Q: How can a binder cover a surface of strands and loops where nonpolar side chains lie among charged and hydrogen-bonding groups? The target is UDP-N-acetylmuramoylalanyl-D-glutamyl-2,6-diaminopimelate ligase from Exiguobacterium, possibly just one domain.

Target sequence: MQERTLRDVLATLDSVLSWSYLDHPEEMTIRGIGTTPEKINKMFLYICKRPINERGVDLVRAAIRNGAVAIVTDRPIDARVPVIYCRDVERAREQLQTLFAMEGNHAKHTER

Starting minibinder, 79 residues: DVNVKELNPDQLIVYIKIQETKGKIAIFLSLRDKLEIKVKKGDKGAAEELEKAQESIEKLAVVFFALINKFRKMLRESQ

Here is the predicted structure of the unmutated complex.
Amino acid sequence: MQERTLRDVLATLDSVLSWSYLDHPEEMTIRGIGTTPEKINKMFLYICKRPINERGVDLVRAAIRNGAVAIVTDRPIDARVPVIYCRDVERAREQLQTLFAMEGNHAKHTER
Amino acid sequence: DVNVKELNPDQLIVYIKIQETKGKIAIFLSLRDKLEIKVKKGDKGAAEELEKAQESIEKLAVVFFALINKFRKMLRESQ
Repeated sequence: MQERTLRDVLATLDSVLSWSYLDHPEEMTIRGIGTTPEKINKMFLYICKRPINERGVDLVRAAIRNGAVAIVTDRPIDARVPVIYCRDVERAREQLQTLFAMEGNHAKHTER
Repeated sequence: DVNVKELNPDQLIVYIKIQETKGKIAIFLSLRDKLEIKVKKGDKGAAEELEKAQESIEKLAVVFFALINKFRKMLRESQ
């Protein structure tokens, strides 16, 4: 879909409390979002509700391996990519789905 | 993952503090999860406890990410 920056991500989120590794968010390209590691592609943002699944698999590491460059979560995640800590991850997911669903003049009422 | 055996003493101290803070947050997250269920069931007393747990999580999260940022800087400078 349409590319965004991490700055765009931060501007759309209203429940951000803290973050890591966030020196130049306007220079970090985010091409999409995913809620599971298998939905993550190169330069994606991973929305993480469970960093480790029921089988003990590290979902954060899997998402990063698949191309995640940033993470949105409400858990204390230590990762090599920027982690954005939100009070309400489900609200963050909804806001980000709206942000990335927007296309110039074609996705929402703003397109016409 | 961090290779703990390769950390210098200053890096190790920060790494340990990160793990301690993460553990404290995990305790409050578990409590928050339980309190959210009670609030949904109408337990009015749980709402105040939920707010207190959330405040604790928020304070600890600020510390946690400050420590993460400090640790990242230390690793960069030691290369």

A: Burying nonpolar surface generally helps, while polar groups taken out of water need new partners. All structures and outcomes here are computed, not measured. Each design mutates the best binder so far, the incumbent.

Q: What would you anticipate from p.Arg32Tyr, in the binder's first helix?

A: A predicted improvement, making this the incumbent. Arg32 forms a salt bridge with target Asp74, whereas tyrosine lies against target Arg50. Binder Arg76 also gains a salt bridge to target Asp23. A neutral ring may suit this arginine-bearing region better than another positive charge.

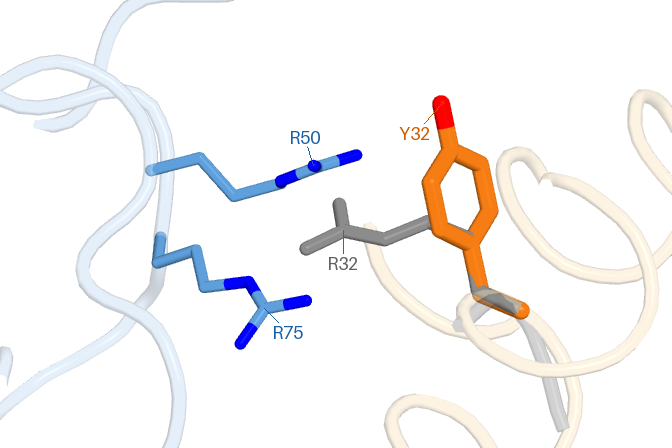
Overlay of p.Arg32Tyr near target Arg50 and Arg75, with the old side chain gray, the new one orange and target residues blue. Dashes in these pictures mark polar contacts in a single prediction; the description keeps to bonds found in a majority of the models.

Q: Gain, loss or no change from p.Phe65His, in the second helix?

A: A large predicted loss. Phenylalanine contacts target Ser18, Trp19, Ser20, Pro76, Val83 and Tyr85. Histidine hydrogen-bonds to Ser18 but gives up Pro76, Val83 and Tyr85, while binder Tyr32 leaves target Arg50. In this design, the new bond apparently cannot repay the lost packing.

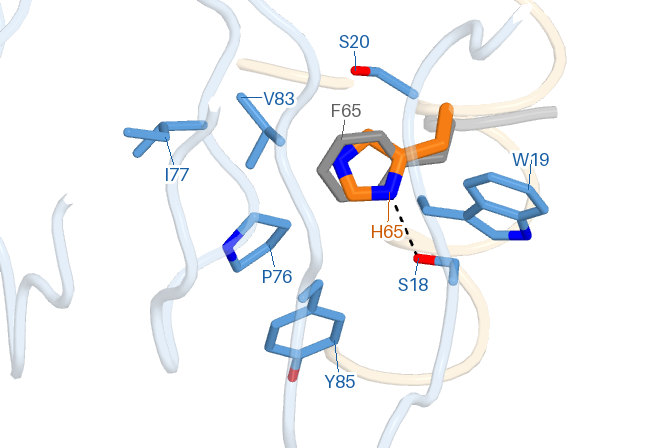
Binder p.Phe65His among target Ser18, Trp19, Ser20, Val83 and Tyr85.

Q: Does p.Phe64Val make the binder stick better?

A: No, predicted binding is worse. From the second helix, Phe64 covers the target loop at Pro76, Ile77 and Asp78. Valine seems too short to reach it and makes no lasting contact. Binder Tyr32 also loses target Arg50.

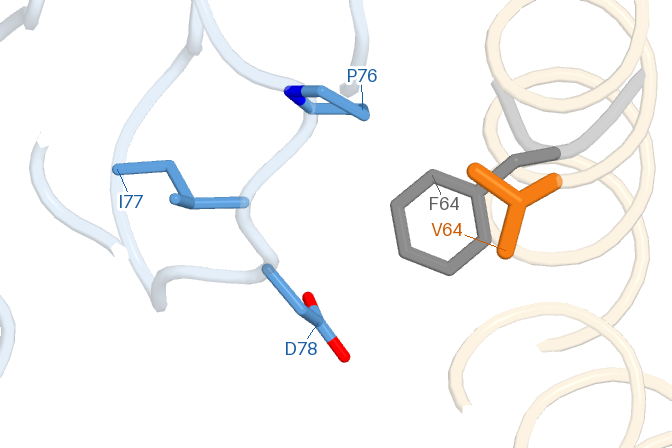
Binder p.Phe64Val beside target Pro76, Ile77 and Asp78.

Q: Does p.Ala61Leu/p.Asn69Ser give the target a stronger partner than the incumbent?

A: No, a far weaker one is predicted. In the incumbent's second helix, Ala61 rests against target Pro76 and Tyr85, and Asn69 hydrogen-bonds to the backbone of target Trp19 and Tyr21. The variant cannot be placed reliably. Leucine may crowd the interface or serine may fall short, but their effects are not separable.

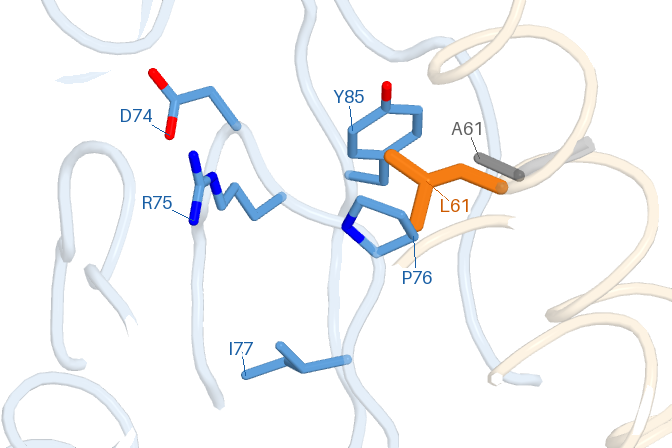
Overlay of p.Ala61Leu near target Arg75, Pro76 and Tyr85.

Q: What do you expect from p.Asn8Thr/p.Tyr32Arg?

A: A decline in modelled binding. Loop position 8 has no persistent target contact either way. Arg32 recovers its salt bridge to target Asp74 but sits near the positive charge of target Arg75. Binder Ala61 loses target Pro76, and binder Arg76 loses target Asp23. Repulsion would fit the earlier preference for tyrosine, though Thr8 may contribute.

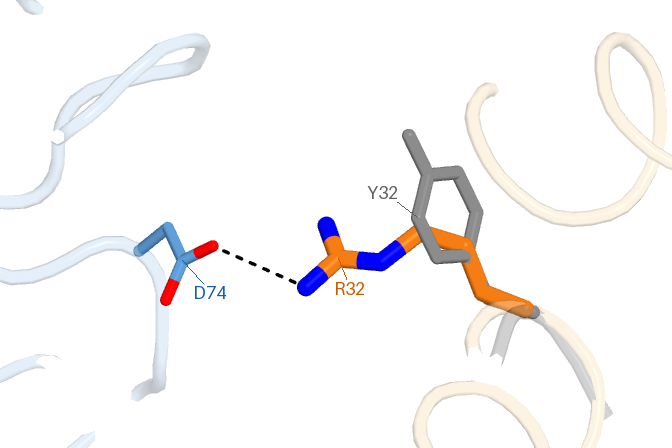
Overlay of p.Tyr32Arg beside target Asp74.

Q: Is p.Phe65Ala a gain, a loss or neither?

A: A large computed loss. A methyl group replaces the ring that spans target Ser18 to Ser20, Pro76, Val83 and Tyr85. No dependable bound arrangement emerges, plausibly because so much of that surface is left uncovered.

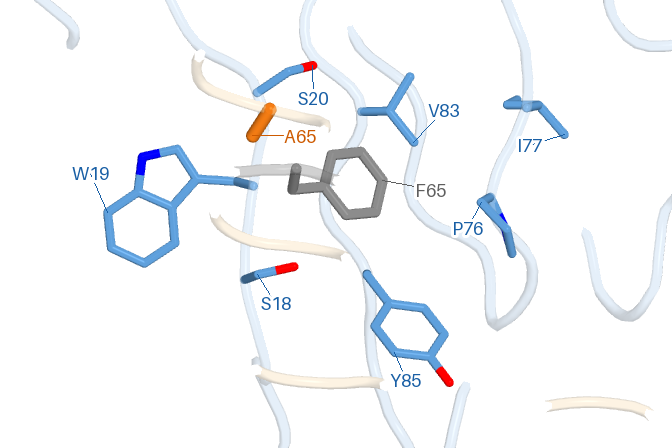
Binder p.Phe65Ala among target Trp19, Pro76, Val83 and Tyr85.

Q: Does p.Ala61Gly make the binder hold on better?

A: Yes, predicted binding improves, and Gly61 joins Tyr32 in the incumbent. Glycine only grazes target Pro76 and Tyr85, where alanine rests against them. Binder Tyr32 loses target Arg50, and binder Asp33 loses its salt bridge to target Arg75. These contacts do not explain the gain, though removing the methyl might let the helix settle more comfortably.

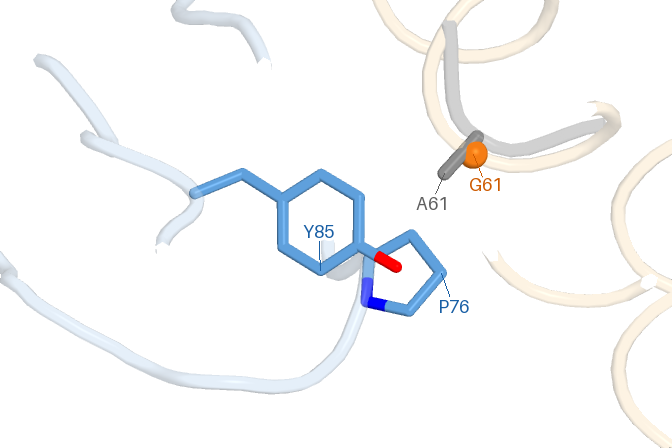
Binder p.Ala61Gly opposite target Pro76 and Tyr85.

Q: Does p.Leu29Ser make a stronger partner?

A: No, a weaker one in the prediction. Leu29, in the first helix, lies against target Ile52 and Arg75. Serine hydrogen-bonds to Arg75 but loses Ile52. Although binder Tyr32 and Ile57 pick up target Arg50 and Arg75 respectively, leucine's nonpolar bulk appears to be worth more.

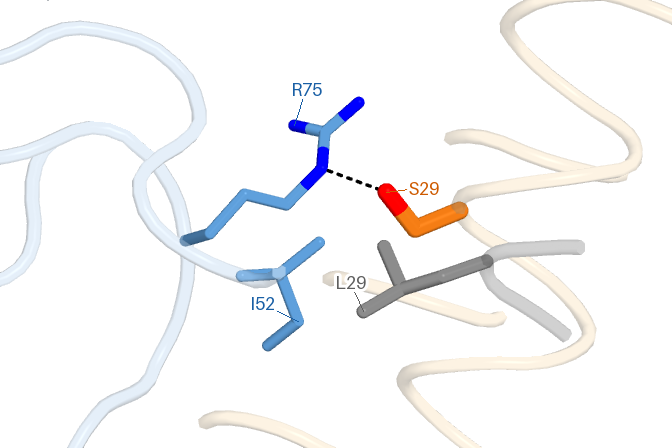
Binder p.Leu29Ser near target Ile52 and Arg75.

Q: What outcome would you anticipate for p.Ile57Asn?

A: A steep predicted decline. Ile57, in the second helix, meets the ring of target Pro76, whereas asparagine merely brushes target Tyr85. The salt bridge from binder Exx is not retained either, specifically the one joining Glu36 to target Arg50. A polar amide is probably a poor match for proline's nonpolar face.

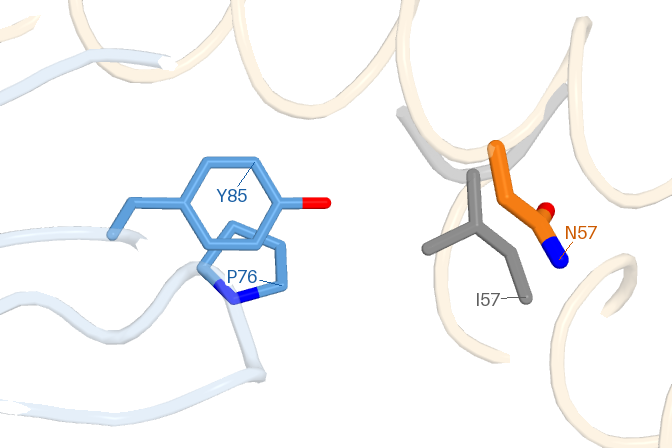
Binder p.Ile57Asn beside target Pro76 and Tyr85.

Q: Gain, loss or no change from p.Phe64Ile?

A: A modelled loss. Isoleucine only skims target Pro76 and misses Ile77 and Asp78. Binder Lys22 gains a salt bridge to target Asp78, while binder Asp33 loses one to target Arg50. As with valine, being hydrophobic seems insufficient without the ring's reach.

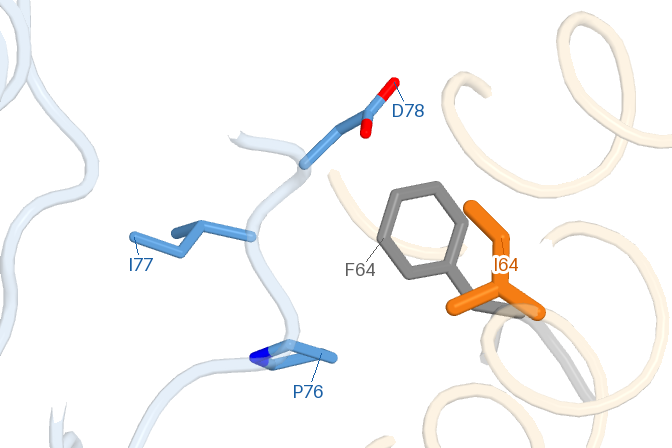
Binder p.Phe64Ile alongside target Pro76, Ile77 and Asp78.

Q: Does p.Glu58Met/p.Gly61Glu make the binder stick better?

A: No, computed binding is far worse. Glu58 lies against target Leu17 and forms a salt bridge with target Arg87, which methionine cannot do. Glutamate at 61 adds bulk and charge opposite target Pro76 and Tyr85. Either could hurt, and the variant's placement is too uncertain to read.

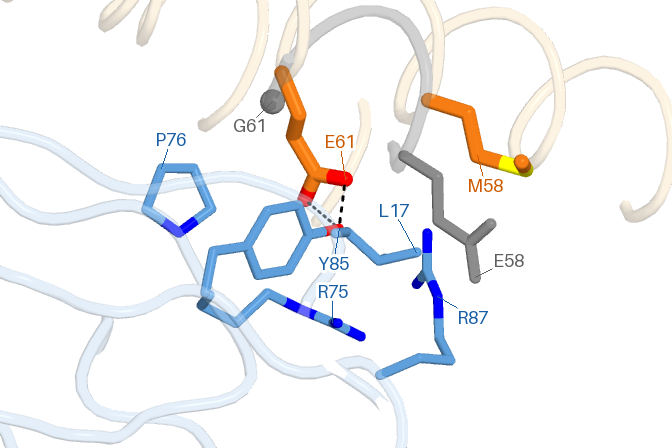
Binder p.Glu58Met/p.Gly61Glu near target Leu17, Pro76, Tyr85 and Arg87.

Q: Does p.Lys41Glu/p.Phe65Tyr offer the target a stronger partner?

A: No, a roughly equivalent one is predicted, so the incumbent stays. Position 41, in the first helix, holds no target contact with either residue. Tyr65 keeps nearly all of phenylalanine's packing and hydrogen-bonds to the backbone of target Ile77, suggesting room for its hydroxyl. Binder Asp1 gains a salt bridge to target Arg80, while binder Ile68 loses target Asp78.

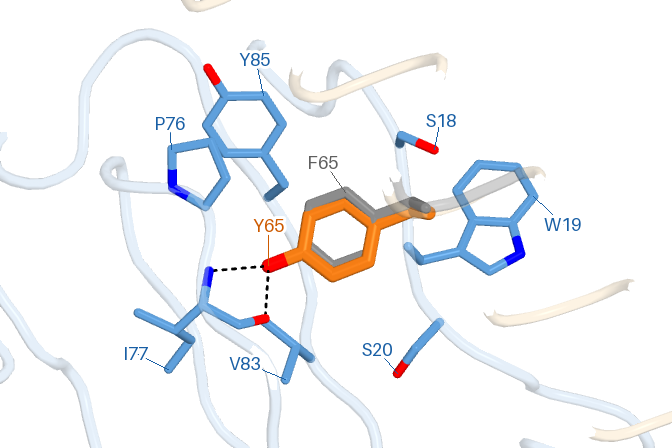
Binder p.Phe65Tyr among target Trp19, Ile77, Val83 and Tyr85.

Q: What would you expect of p.Glu36His/p.Phe65Asn?

A: A severe predicted decline. The mutations remove both the first-helix carboxylate that pairs with target Arg50 and the ring covering the target strands around Trp19 and Tyr85. The resulting complex is unreliable, and neither mutation can be blamed alone.

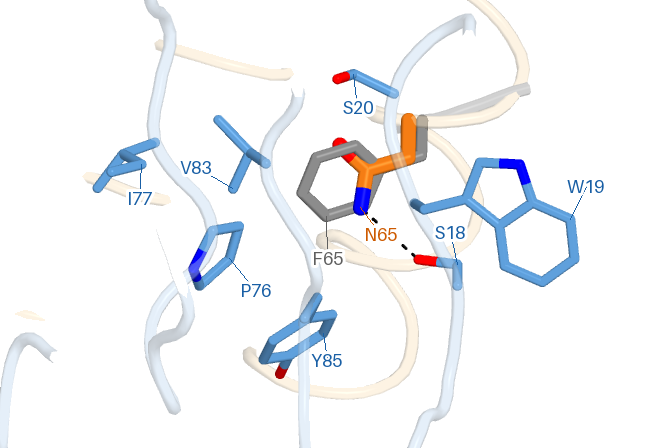
Binder p.Phe65Asn near target Ser18, Trp19, Ser20 and Tyr85.

Q: Is p.Ile25Tyr a gain, a loss or no change?

A: A large loss in modelled binding. This first-helix position keeps its contact with target Pro76 and adds a hydrogen bond to the backbone of target Asp74, but binder Glu36 loses its salt bridge to target Arg50. The bulkier ring may shift the helix.

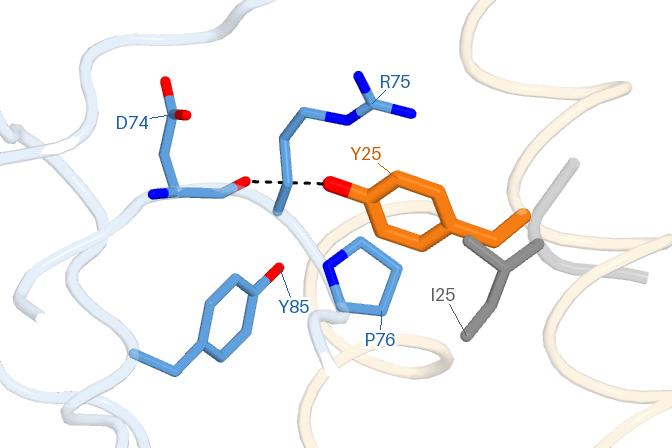
Binder p.Ile25Tyr beside target Asp74, Arg75 and Pro76.

Q: Does p.Asp1Asn/p.Phe65His make the binder hold on better?

A: Yes, predicted binding improves, and both mutations enter the incumbent. Neither terminal residue contacts the target consistently. His65 gives up target Pro76 and Val83 but keeps Ser18, Trp19, Ser20 and Tyr85, hydrogen-bonding to both Ser18 and the Ile77 backbone. Binder Arg72 gains a salt bridge to target Asp23.

The earlier, much poorer histidine design lacks those Ile77 and Tyr85 contacts. Gly61, one helical turn away, may now let the ring seat differently, though a contribution from Asn1 cannot be excluded.

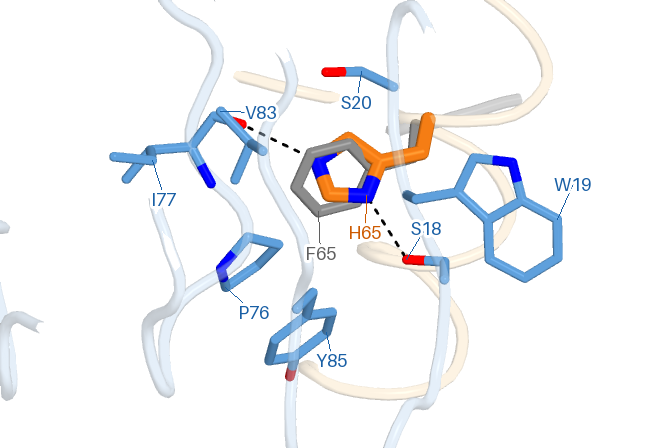
Binder p.Phe65His with target Ser18, Trp19, Ile77 and Tyr85.

Q: Does p.His65Glu make a stronger partner than the incumbent?

A: No, a much weaker one is expected. Histidine links target Ser18 to the Ile77 backbone, and the glutamate variant has no trustworthy placement. A carboxylate offers neither a ring nor a hydrogen-bond donor, and is probably costly to bury here.

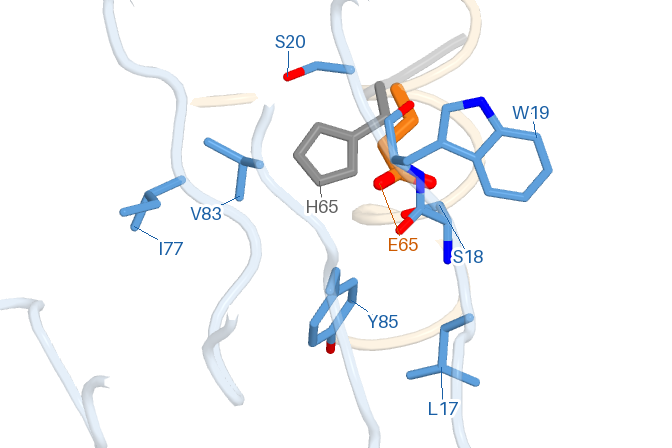
Overlay of p.His65Glu near target Ser18, Trp19, Ile77 and Tyr85.

Q: What do you anticipate from p.Glu58Asp/p.His65Leu?

A: A large predicted decline. Asp58 keeps target Leu17 and the Arg87 salt bridge, adding a hydrogen bond to Tyr85. Leu65 touches target Ser18, Trp19 and Tyr85 but loses Ser20 and histidine's hydrogen bonds. Binder Glu51 and Gln54 pick up target Arg87, while target Arg50 trades a salt bridge with binder Asp33 for a hydrogen bond with binder Tyr32. Losing the ring may outweigh the additions, but the shorter acid could also matter.

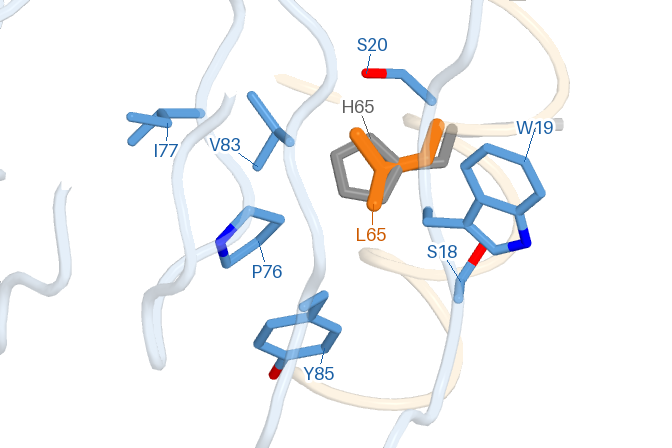
Binder p.His65Leu among target Ser18, Trp19, Ser20 and Tyr85.

Q: Which design is best overall?

A: The one carrying p.Asp1Asn/p.Arg32Tyr/p.Ala61Gly/p.Phe65His. It is predicted to bind far better than the start, with a confidently modelled interface.

Final sequence: NVNVKELNPDQLIVYIKIQETKGKIAIFLSLYDKLEIKVKKGDKGAAEELEKAQESIEKLGVVFHALINKFRKMLRESQ

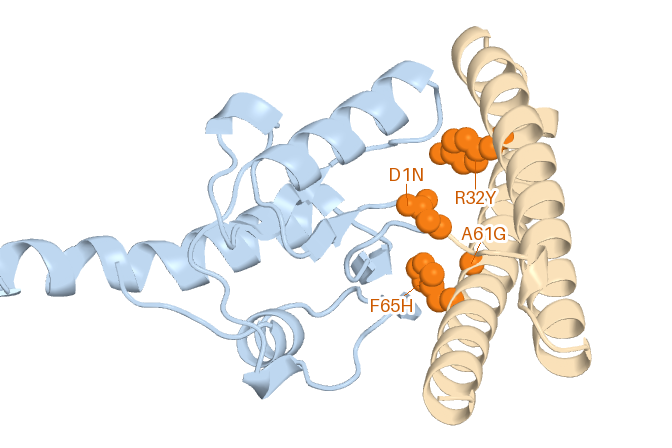
The whole final complex, target pale blue and binder pale orange, with side chains that differ from the start as orange spheres.

Q: What does this target want from a binder?

A: The predictions favor nonpolar cover for the target loop around Pro76, supplied by binder Ile25, Leu29, Ile57 and Phe64, with glycine at 61. At binder position 65 they favor an aromatic ring against the target strands: phenylalanine, apparently tyrosine, or histidine when accompanied by Gly61 and Asn1. Tyrosine is preferred to arginine at 32, although it makes no lasting contact in the final complex.

Around that center, the favored design matches charges: binder Asp33 and Glu36 with target Arg50, binder Glu58 with target Arg87, and binder Arg72 and Arg76 with target Asp23. Binder Asn69 bonds to the target backbone. No design isolates the value of these polar side chains.

The predictions discourage shrinking Phe64, putting small polar residues at 29 or 57, tyrosine at 25, ringless side chains at 65 and probably bulk at 61. In these models, a new hydrogen bond often fails to repay lost packing, and the same substitution can fare very differently once other positions change.